Researcher: The target is arsenate reductase (glutaredoxin) from Bacteroidota: MVKIYHNNKCGKSRTALKELTAAGLEVEVIEYLKTPLDSTQLEILVTELGITPYDLIRRGEKIFKELYKSSDPDKVDWLQAMVNHPILIERPIIQKKGLAVIGRSLESLQKIIAY

The starting antibody Fv has a heavy chain (HC) and a light chain (LC), each numbered sequentially: VH: QVQLQESGPGLVAPSQSLSITCTVSGFSLTNYIVNWVRQPPGKGLEWLGMIALTGRTAYNSALKSRLSISKDNSKSQVFLKMNSLHTDDTARYYCARDRIRSFHYWGQGTTVTVSS VL: DIVLTQSPASLSASVGETVTITCRASGNIFFFLAWYQQKQGKSPQLLVYYASKLADGVPSRFSGSGSGTQYSLKINSLQPDDFGSYYCQHNDGGYTFGGGTKLEIK

Backbone model:
Amino acid sequence: MVKIYHNNKCGKSRTALKELTAAGLEVEVIEYLKTPLDSTQLEILVTELGITPYDLIRRGEKIFKELYKSSDPDKVDWLQAMVNHPILIERPIIQKKGLAVIGRSLESLQKIIAY
Amino acid sequence: QVQLQESGPGLVAPSQSLSITCTVSGFSLTNYIVNWVRQPPGKGLEWLGMIALTGRTAYNSALKSRLSISKDNSKSQVFLKMNSLHTDDTARYYCARDRIRSFHYWGQGTTVTVSS
Amino acid sequence: DIVLTQSPASLSASVGETVTITCRASGNIFFFLAWYQQKQGKSPQLLVYYASKLADGVPSRFSGSGSGTQYSLKINSLQPDDFGSYYCQHNDGGYTFGGGTKLEIK
Repeated sequence: MVKIYHNNKCGKSRTALKELTAAGLEVEVIEYLKTPLDSTQLEILVTELGITPYDLIRRGEKIFKELYKSSDPDKVDWLQAMVNHPILIERPIIQKKGLAVIGRSLESLQKIIAY
Repeated sequence: QVQLQESGPGLVAPSQSLSITCTVSGFSLTNYIVNWVRQPPGKGLEWLGMIALTGRTAYNSALKSRLSISKDNSKSQVFLKMNSLHTDDTARYYCARDRIRSFHYWGQGTTVTVSS
Repeated sequence: DIVLTQSPASLSASVGETVTITCRASGNIFFFLAWYQQKQGKSPQLLVYYASKLADGVPSRFSGSGSGTQYSLKINSLQPDDFGSYYCQHNDGGYTFGGGTKLEIK
């Protein structure tokens, strides 16, 4: 059983879902833009990804530039920023047995499939 | 500029409680996990527990009944409390910042001796 | 719970030699292994994370490798500063350290 935090409008998210299914994995699809994540769920994800919350932020988003571009990254609660603005969350996130990856490369997909 | 520094009591009597403070600088506790590790004299490293970004904790299962970890994000402090001390709890106690499932920054540690 | 067994427990070697320290896990740990160096009286310092990635500032004569249940730290061309204790560490919901390897000058 793997979970994919999915955005169907994202080509890499669709590719990742296809590859997981083709590998014979049982996949649960979580559309995080429609069913928002709370701060505990996001904390677990960044922990399993092995990154900081800031590393998960899509900094090219309009909302990031409007609210945070002049902010000191060390003073912002980035988990809460992603709770408030789910479009900021990098995708797809693939979660399996306490490990997570950002499924945007062949290497990351192969890693999580083999795990 | 990332620093962690432990401050503790030095000497504590058996059956009493231990309290150690880890003061951090150069990063926010809302963005990093902090771990506690101890090392008895002449022995290896033993993980005690951690406190995560939201305040969620996890503990070494062998010690869980005696441990409590908390933090104050605004003061940049993490607190370790251990109850019901024995002489076997004599050790150097460290706090360490977690990233990429490994501890990149450690404090210098503080020695706690449990003795009558 | 995963148990890490380091070998050897102690090792004597001369400056310029190459040594290998091993860490065996009781189950597959999927590259979630770190290596630390600890010099006498000092805090541990990270050498390797994710089994094979060098931490910043670590000389390239250190290397980590392995997969599954078997992992190794290799130190090429030992320098005087390399003598001390080495620990492997695994994380999978919690942290476990190996028992340590003491590297001494021959």

Modeller: All structures and binding outcomes here are computational predictions, and none comes from an experiment.

Researcher: What happens in the first round, with HC Thr54 to Leu in CDR-H2?

Modeller: The mutation is predicted to be advantageous and becomes the baseline. Threonine rests against target Ser39 and Glu43, hydrogen bonding to the latter through both backbone and side chain. Leucine loses those bonds in this model, but keeps both neighbours and reaches target Leu79. An aliphatic side chain of this size probably fits the helical surface well enough to outweigh the missing hydroxyl.

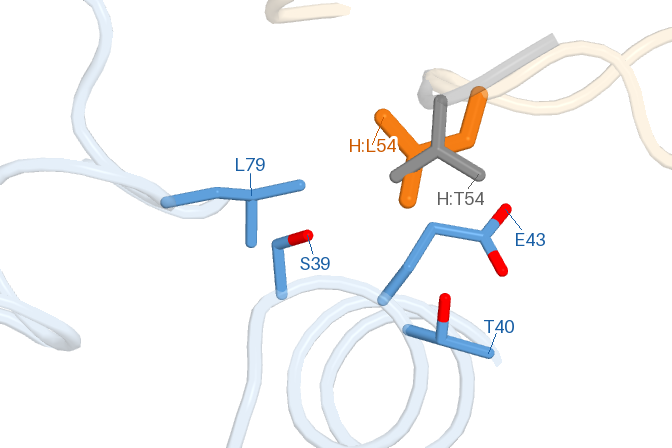
HC Thr54 to Leu, with the old side chain gray, the new one orange, and target Ser39, Thr40, Glu43 and Leu79 blue. Throughout, dashed lines are the polar contacts of just the one model drawn; the description keeps to bonds found in a majority of the models.

Researcher: And HC Arg56 to Ile, in the same loop?

Modeller: The calculation strongly disfavors it, so arginine stays. Arginine forms a salt bridge with target Glu43 and a hydrogen bond to target Thr47, whereas isoleucine cannot be placed reliably. A short hydrocarbon side chain can supply neither interaction, which likely accounts for the penalty.

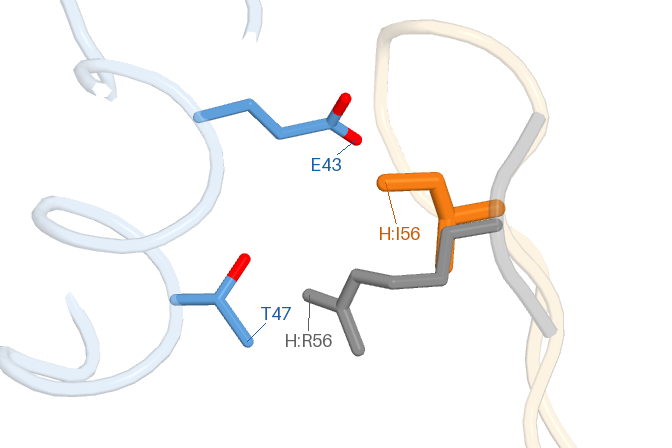
HC Arg56 to Ile, beside target Glu43 and Thr47.

Researcher: What about LC Lys53 to Thr, in CDR-L2?

Modeller: It is predicted to be damaging and is dropped. Neither residue makes a consistent contact with the target, so the contacts do not explain this result.

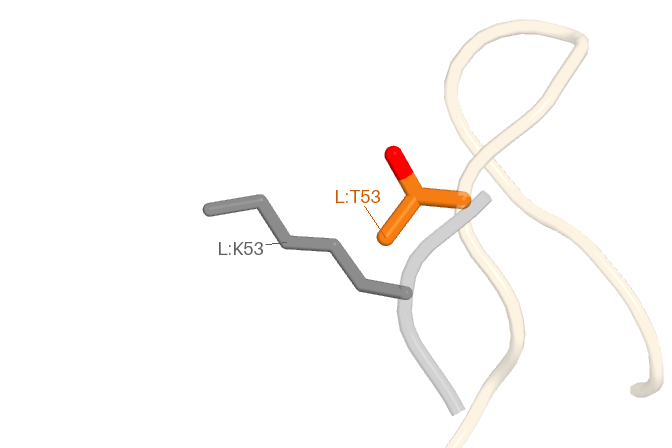
LC Lys53 to Thr, with no target residue near enough to be drawn.

Researcher: How does HC Tyr32 to Thr fare in CDR-H1?

Modeller: It is heavily disfavored, and the baseline stands. The tyrosine lies against target Thr52, while threonine finds no lasting partner. HC Arg99 also loses its contact with that target residue. The ring may both fill the space over this target loop and support the neighbouring CDR-H3.

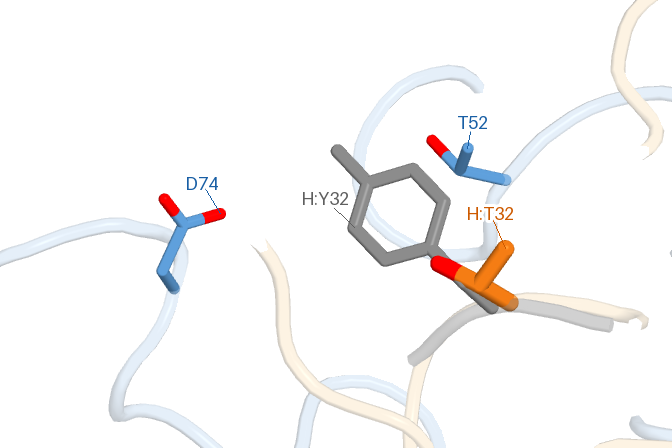
HC Tyr32 to Thr, with target Thr52 and Asp74.

Researcher: What does LC Phe30 to His do in CDR-L1?

Modeller: The calculation disfavors it, so phenylalanine remains. Phenylalanine touches Ala114 and Tyr115 at the target's C-terminus, and histidine keeps only the tyrosine contact. Its smaller, more polar ring is probably a poorer cover for this nonpolar patch.

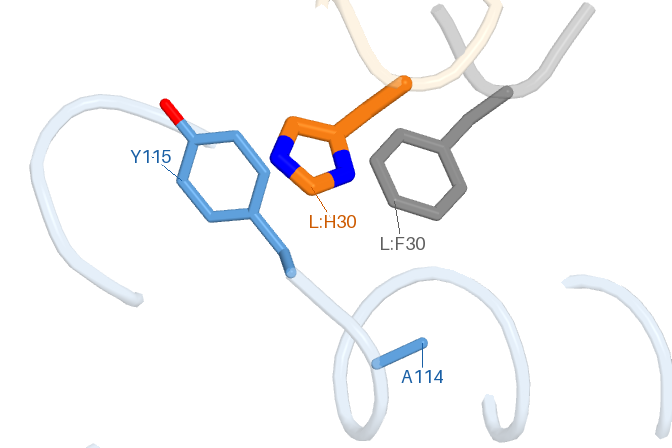
LC Phe30 to His, near target Ala114 and Tyr115.

Researcher: Back in CDR-H2, what about HC Leu53 to Lys?

Modeller: That is predicted to be severely damaging and is discarded. Leucine nestles against target Pro53 and Leu79 while its backbone hydrogen bonds to target Glu43. Lysine has no well-defined position in the model. Despite the nearby acid, the side chain's partners here are hydrophobic, and burying a charge among them is likely costly.

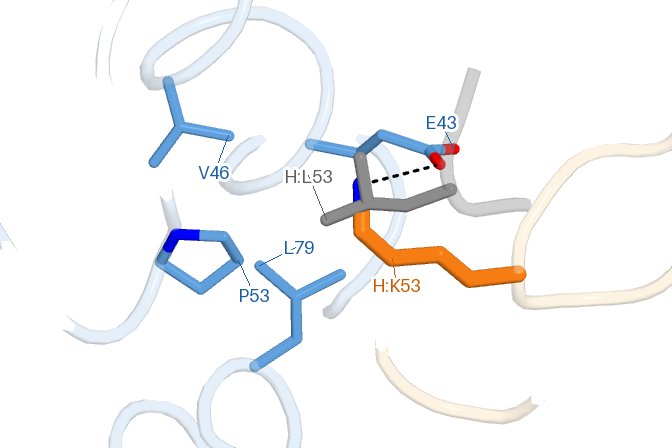
HC Leu53 to Lys, among target Glu43, Val46, Pro53 and Leu79.

Researcher: What comes of HC Arg101 to Thr, in CDR-H3?

Modeller: It is disfavored by the calculation and is not kept. Arginine hydrogen bonds to the backbone of target Glu48. Threonine instead sits against target Gly50, bonding backbone to backbone. Elsewhere, HC Asn31 and HC Tyr32 gain contacts with target Asp74, but HC Leu53 loses its bond to target Glu43 and LC Tyr50 leaves target Lys111. The interface seems to shift, with the gains failing to repay the losses.

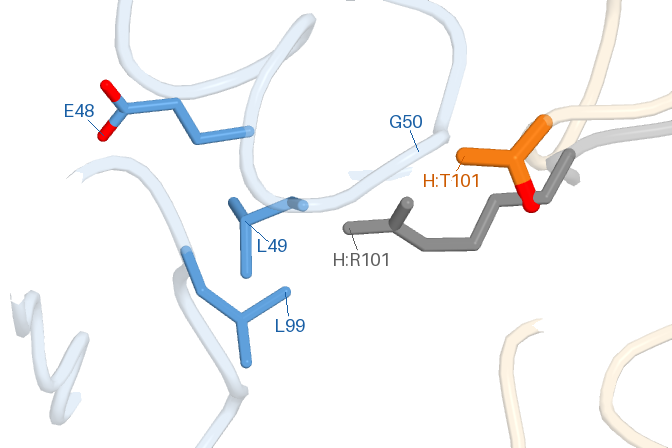
HC Arg101 to Thr, with target Glu48, Leu49, Gly50 and Leu99.

Researcher: And HC Leu53 to Tyr?

Modeller: This mutation is predicted to be damaging, so leucine stays. Tyrosine preserves leucine's contacts, adds packing against target Glu43 and Val46, and hydrogen bonds to the backbone of target Ile51. However, the salt bridge between HC Arg56 and target Glu43 disappears. The bulky ring may win its extra contacts at the expense of a more valuable one next door.

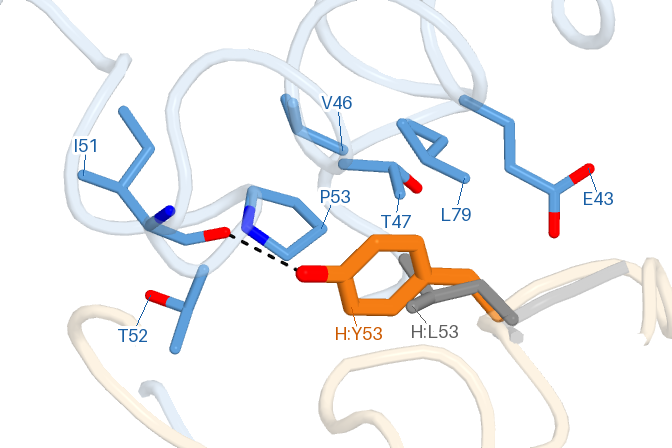
HC Leu53 to Tyr, with target Glu43, Val46, Ile51, Pro53 and Leu79.

Researcher: How does HC Asn31 to Gln turn out, in CDR-H1?

Modeller: The calculation favors it, and it joins the baseline. Asparagine hydrogen bonds to the backbone of target Val76. Glutamine instead bonds to target Asp74 and the backbone of target Pro73, and touches target Trp78, although HC Arg99 slips off target Thr52. The extra methylene plausibly lets the same amide group reach better partners along this target loop.

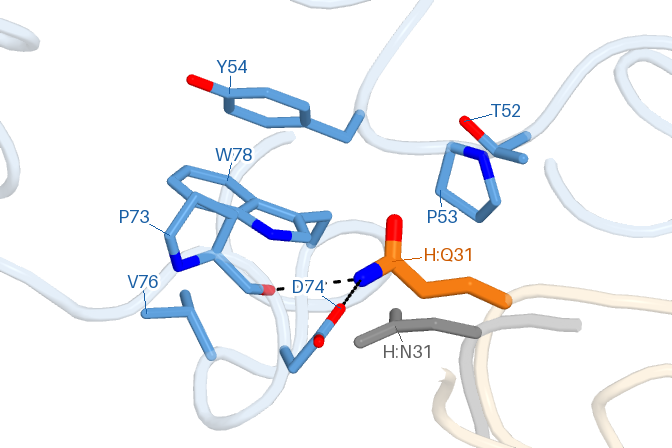
HC Asn31 to Gln, near target Pro73, Asp74, Val76 and Trp78.

Researcher: What about its neighbour, HC Thr30 to Ile?

Modeller: It is predicted to be advantageous and is carried forward. Threonine only grazes target Pro53, and isoleucine brushes that residue and the target stretch from Asp74 to Asp77 just as lightly. The clearer changes are nearby. The backbone of HC Ser28 gains a hydrogen bond to target Asp74, while HC Gln31 leaves target Trp78 to lie against that aspartate and bond to its backbone. The benefit may therefore be indirect, through how CDR-H1 settles.

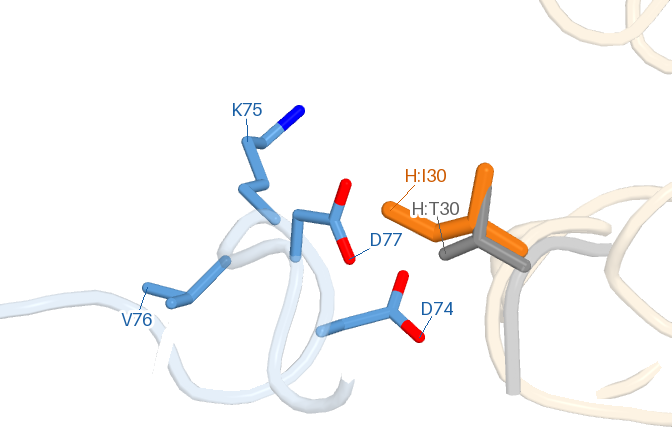
HC Thr30 to Ile, alongside target Asp74, Lys75, Val76 and Asp77.

Researcher: What is the outcome for HC Arg99 to Tyr, in CDR-H3?

Modeller: It is favored by the calculation and enters the baseline. Arginine's salt bridge with target Asp55 gives way to a hydrogen bond from tyrosine, which also rests on target Ile51 and Thr52. LC Phe32 gains contact with target Tyr115 as well. Tyrosine probably suits this spot because its ring covers the loop while its hydroxyl still offers the acid a partner.

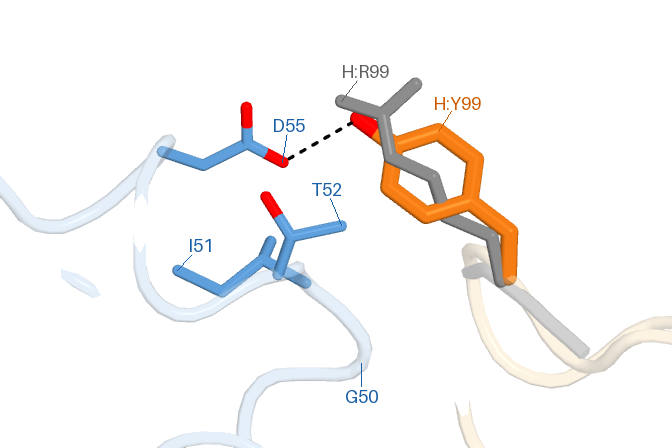
HC Arg99 to Tyr, with target Gly50, Ile51, Thr52 and Asp55.

Researcher: How does LC Phe30 to Tyr compare with that baseline?

Modeller: It is predicted to be tolerated, with no clear gain, so phenylalanine is retained. Tyrosine keeps target Tyr115 but loses target Ala114, and the backbone bond from HC Leu53 to target Glu43 goes too. Histidine also loses the alanine contact yet is disfavored, which suggests that a large aromatic ring matters more than that particular contact.

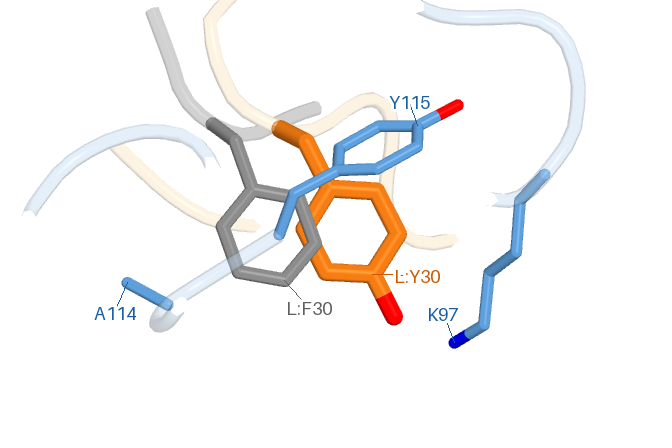
LC Phe30 to Tyr, near target Lys97, Ala114 and Tyr115.

Researcher: And HC Ala52 to Leu, in CDR-H2?

Modeller: The calculation finds it about neutral, and the baseline is unchanged. Alanine scarcely reaches target Glu43, whereas leucine presses against it. In exchange, HC Leu53 stops packing against that glutamate, HC Arg56 loses its bond to target Thr47, and LC Phe30 leaves target Ala114. The added bulk appears merely to redistribute contacts.

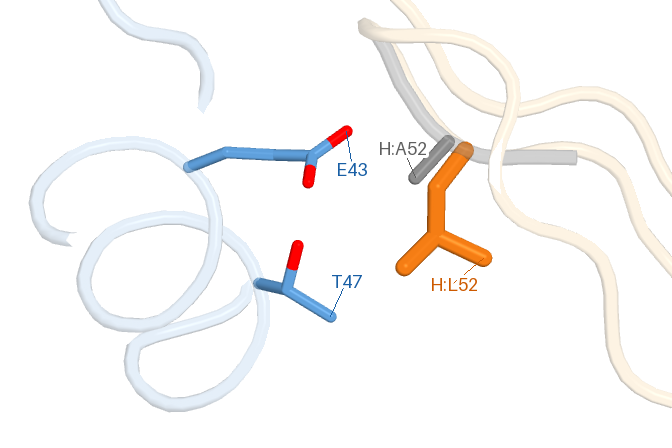
HC Ala52 to Leu, beside target Glu43 and Thr47.

Researcher: What does the round with HC Leu53 to Asn show?

Modeller: The mutation is strongly disfavored and is set aside. Asparagine keeps the backbone bond to target Glu43 and the contact with target Pro53, but loses leucine's packing against target Glu43 and Leu79. HC Arg56 gains contact with target Ile44 and Thr47, while HC Gln31 loses its bond to the backbone of target Asp74 and LC Phe32 leaves target Tyr115. Together with lysine and tyrosine, this points to a site suited to a medium-sized hydrophobic residue.

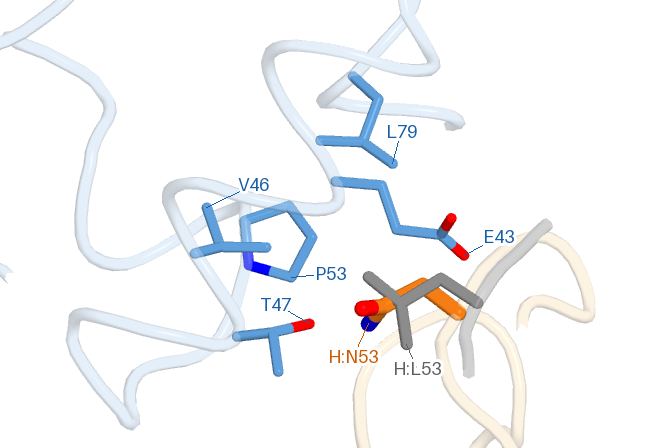
HC Leu53 to Asn, among target Glu43, Val46, Thr47, Pro53 and Leu79.

Researcher: What about HC Leu54 to Thr, which restores the starting residue?

Modeller: It is predicted to be highly damaging, so leucine stays. Here both residues bond to target Glu43 through their backbone. Threonine adds a side-chain hydrogen bond to it but gives up target Ser39 and Leu79. Elsewhere, HC Ile30 and HC Arg101 gain contacts, while HC Gln31 and HC Leu53 lose some packing. As in the first round, leucine's nonpolar fit seems worth more than the extra bond.

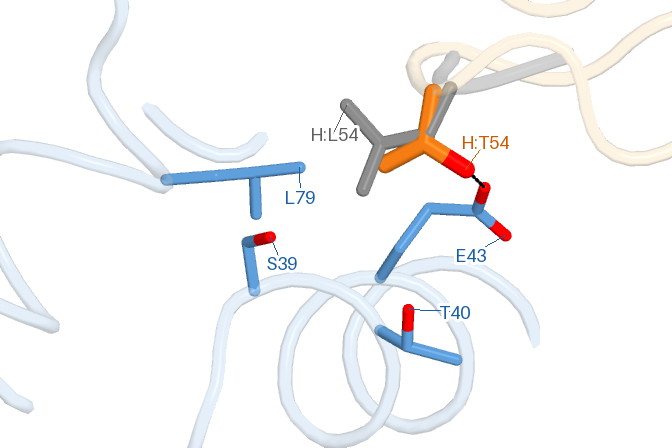
HC Leu54 to Thr, with target Ser39, Thr40, Glu43 and Leu79.

Researcher: How does HC Tyr99 to Val fare?

Modeller: The calculation disfavors it, and tyrosine is kept. Valine still touches target Ile51 and Thr52 but cannot hydrogen bond to target Asp55. HC Ile100 loses its backbone bond with target Gly50 and LC Phe32 leaves target Tyr115, though HC Arg101 gains a bond to the backbone of target Gly98. Hydrophobic contact alone apparently cannot replace tyrosine's reach and polar tip.

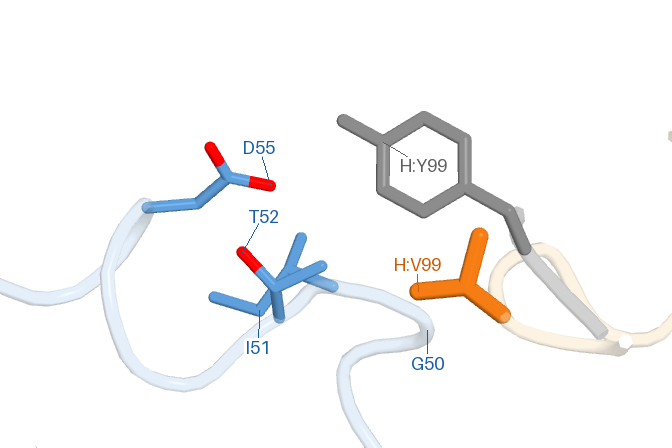
HC Tyr99 to Val, near target Gly50, Ile51, Thr52 and Asp55.

Researcher: And HC Leu54 to Phe?

Modeller: It is predicted to be severely damaging and is not adopted. Phenylalanine touches target Ser39, Glu43 and Leu79 just as leucine does, but the backbone bond to the glutamate is gone. HC Ser28 and HC Gln31 also lose contacts with target Asp74. Reaching target Leu79 is evidently not enough, and the larger, rigid ring may unseat both heavy-chain loops.

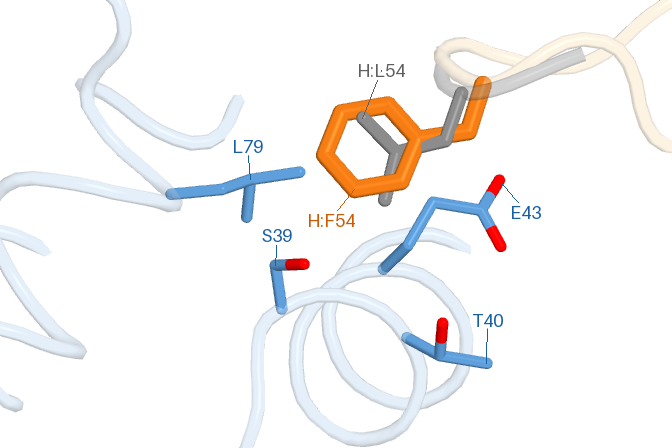
HC Leu54 to Phe, beside target Ser39, Thr40, Glu43 and Leu79.

Researcher: Which design comes out best overall?

Modeller: The one combining HC Thr54 to Leu, HC Asn31 to Gln, HC Thr30 to Ile and HC Arg99 to Tyr. The calculation strongly favors it over the start and models its interface with confidence. Its sequence is: VH: QVQLQESGPGLVAPSQSLSITCTVSGFSLIQYIVNWVRQPPGKGLEWLGMIALLGRTAYNSALKSRLSISKDNSKSQVFLKMNSLHTDDTARYYCARDYIRSFHYWGQGTTVTVSS VL: DIVLTQSPASLSASVGETVTITCRASGNIFFFLAWYQQKQGKSPQLLVYYASKLADGVPSRFSGSGSGTQYSLKINSLQPDDFGSYYCQHNDGGYTFGGGTKLEIK

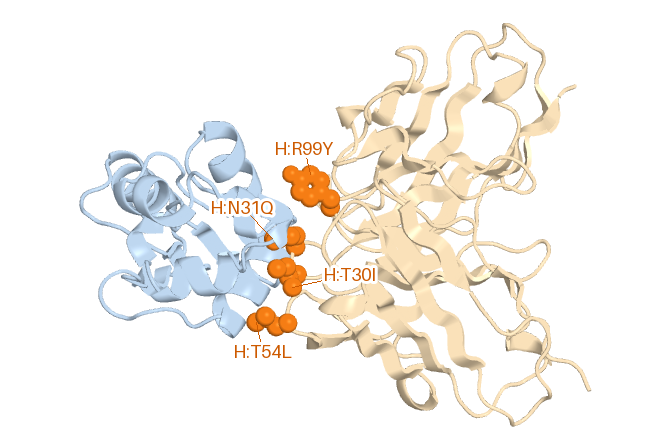
The whole final complex, with the target pale blue, the binder pale orange and the side chains that differ from the start as orange spheres.

Researcher: So what does this target want from a binder?

Modeller: The predictions favor a close fit of CDR-H2 around target Glu43. That means leucines at HC 53 and HC 54, reaching target Leu79 while their backbones bond to the glutamate, and HC Arg56 supplying the salt bridge.

Along the target stretch from Glu48 to Asp55, they favor HC Tyr32 and HC Tyr99 over target Thr52, with the latter also bonding to target Asp55. HC Ile100 and HC Arg101 hold the target's backbone nearby. The loop around target Asp74 is best matched by the longer amide of HC Gln31, with HC Ile30 beside it. At the target's C-terminus, phenylalanine or tyrosine suits LC 30, and LC Phe32 covers target Leu99 and Tyr115.

The predictions argue against charged, polar or bulky aromatic replacements for the two leucines, and against short side chains at HC 32, 56, 99 and 101. They also favor keeping LC Lys53, for reasons the contacts do not reveal. Any new contact has to be weighed against what it displaces elsewhere.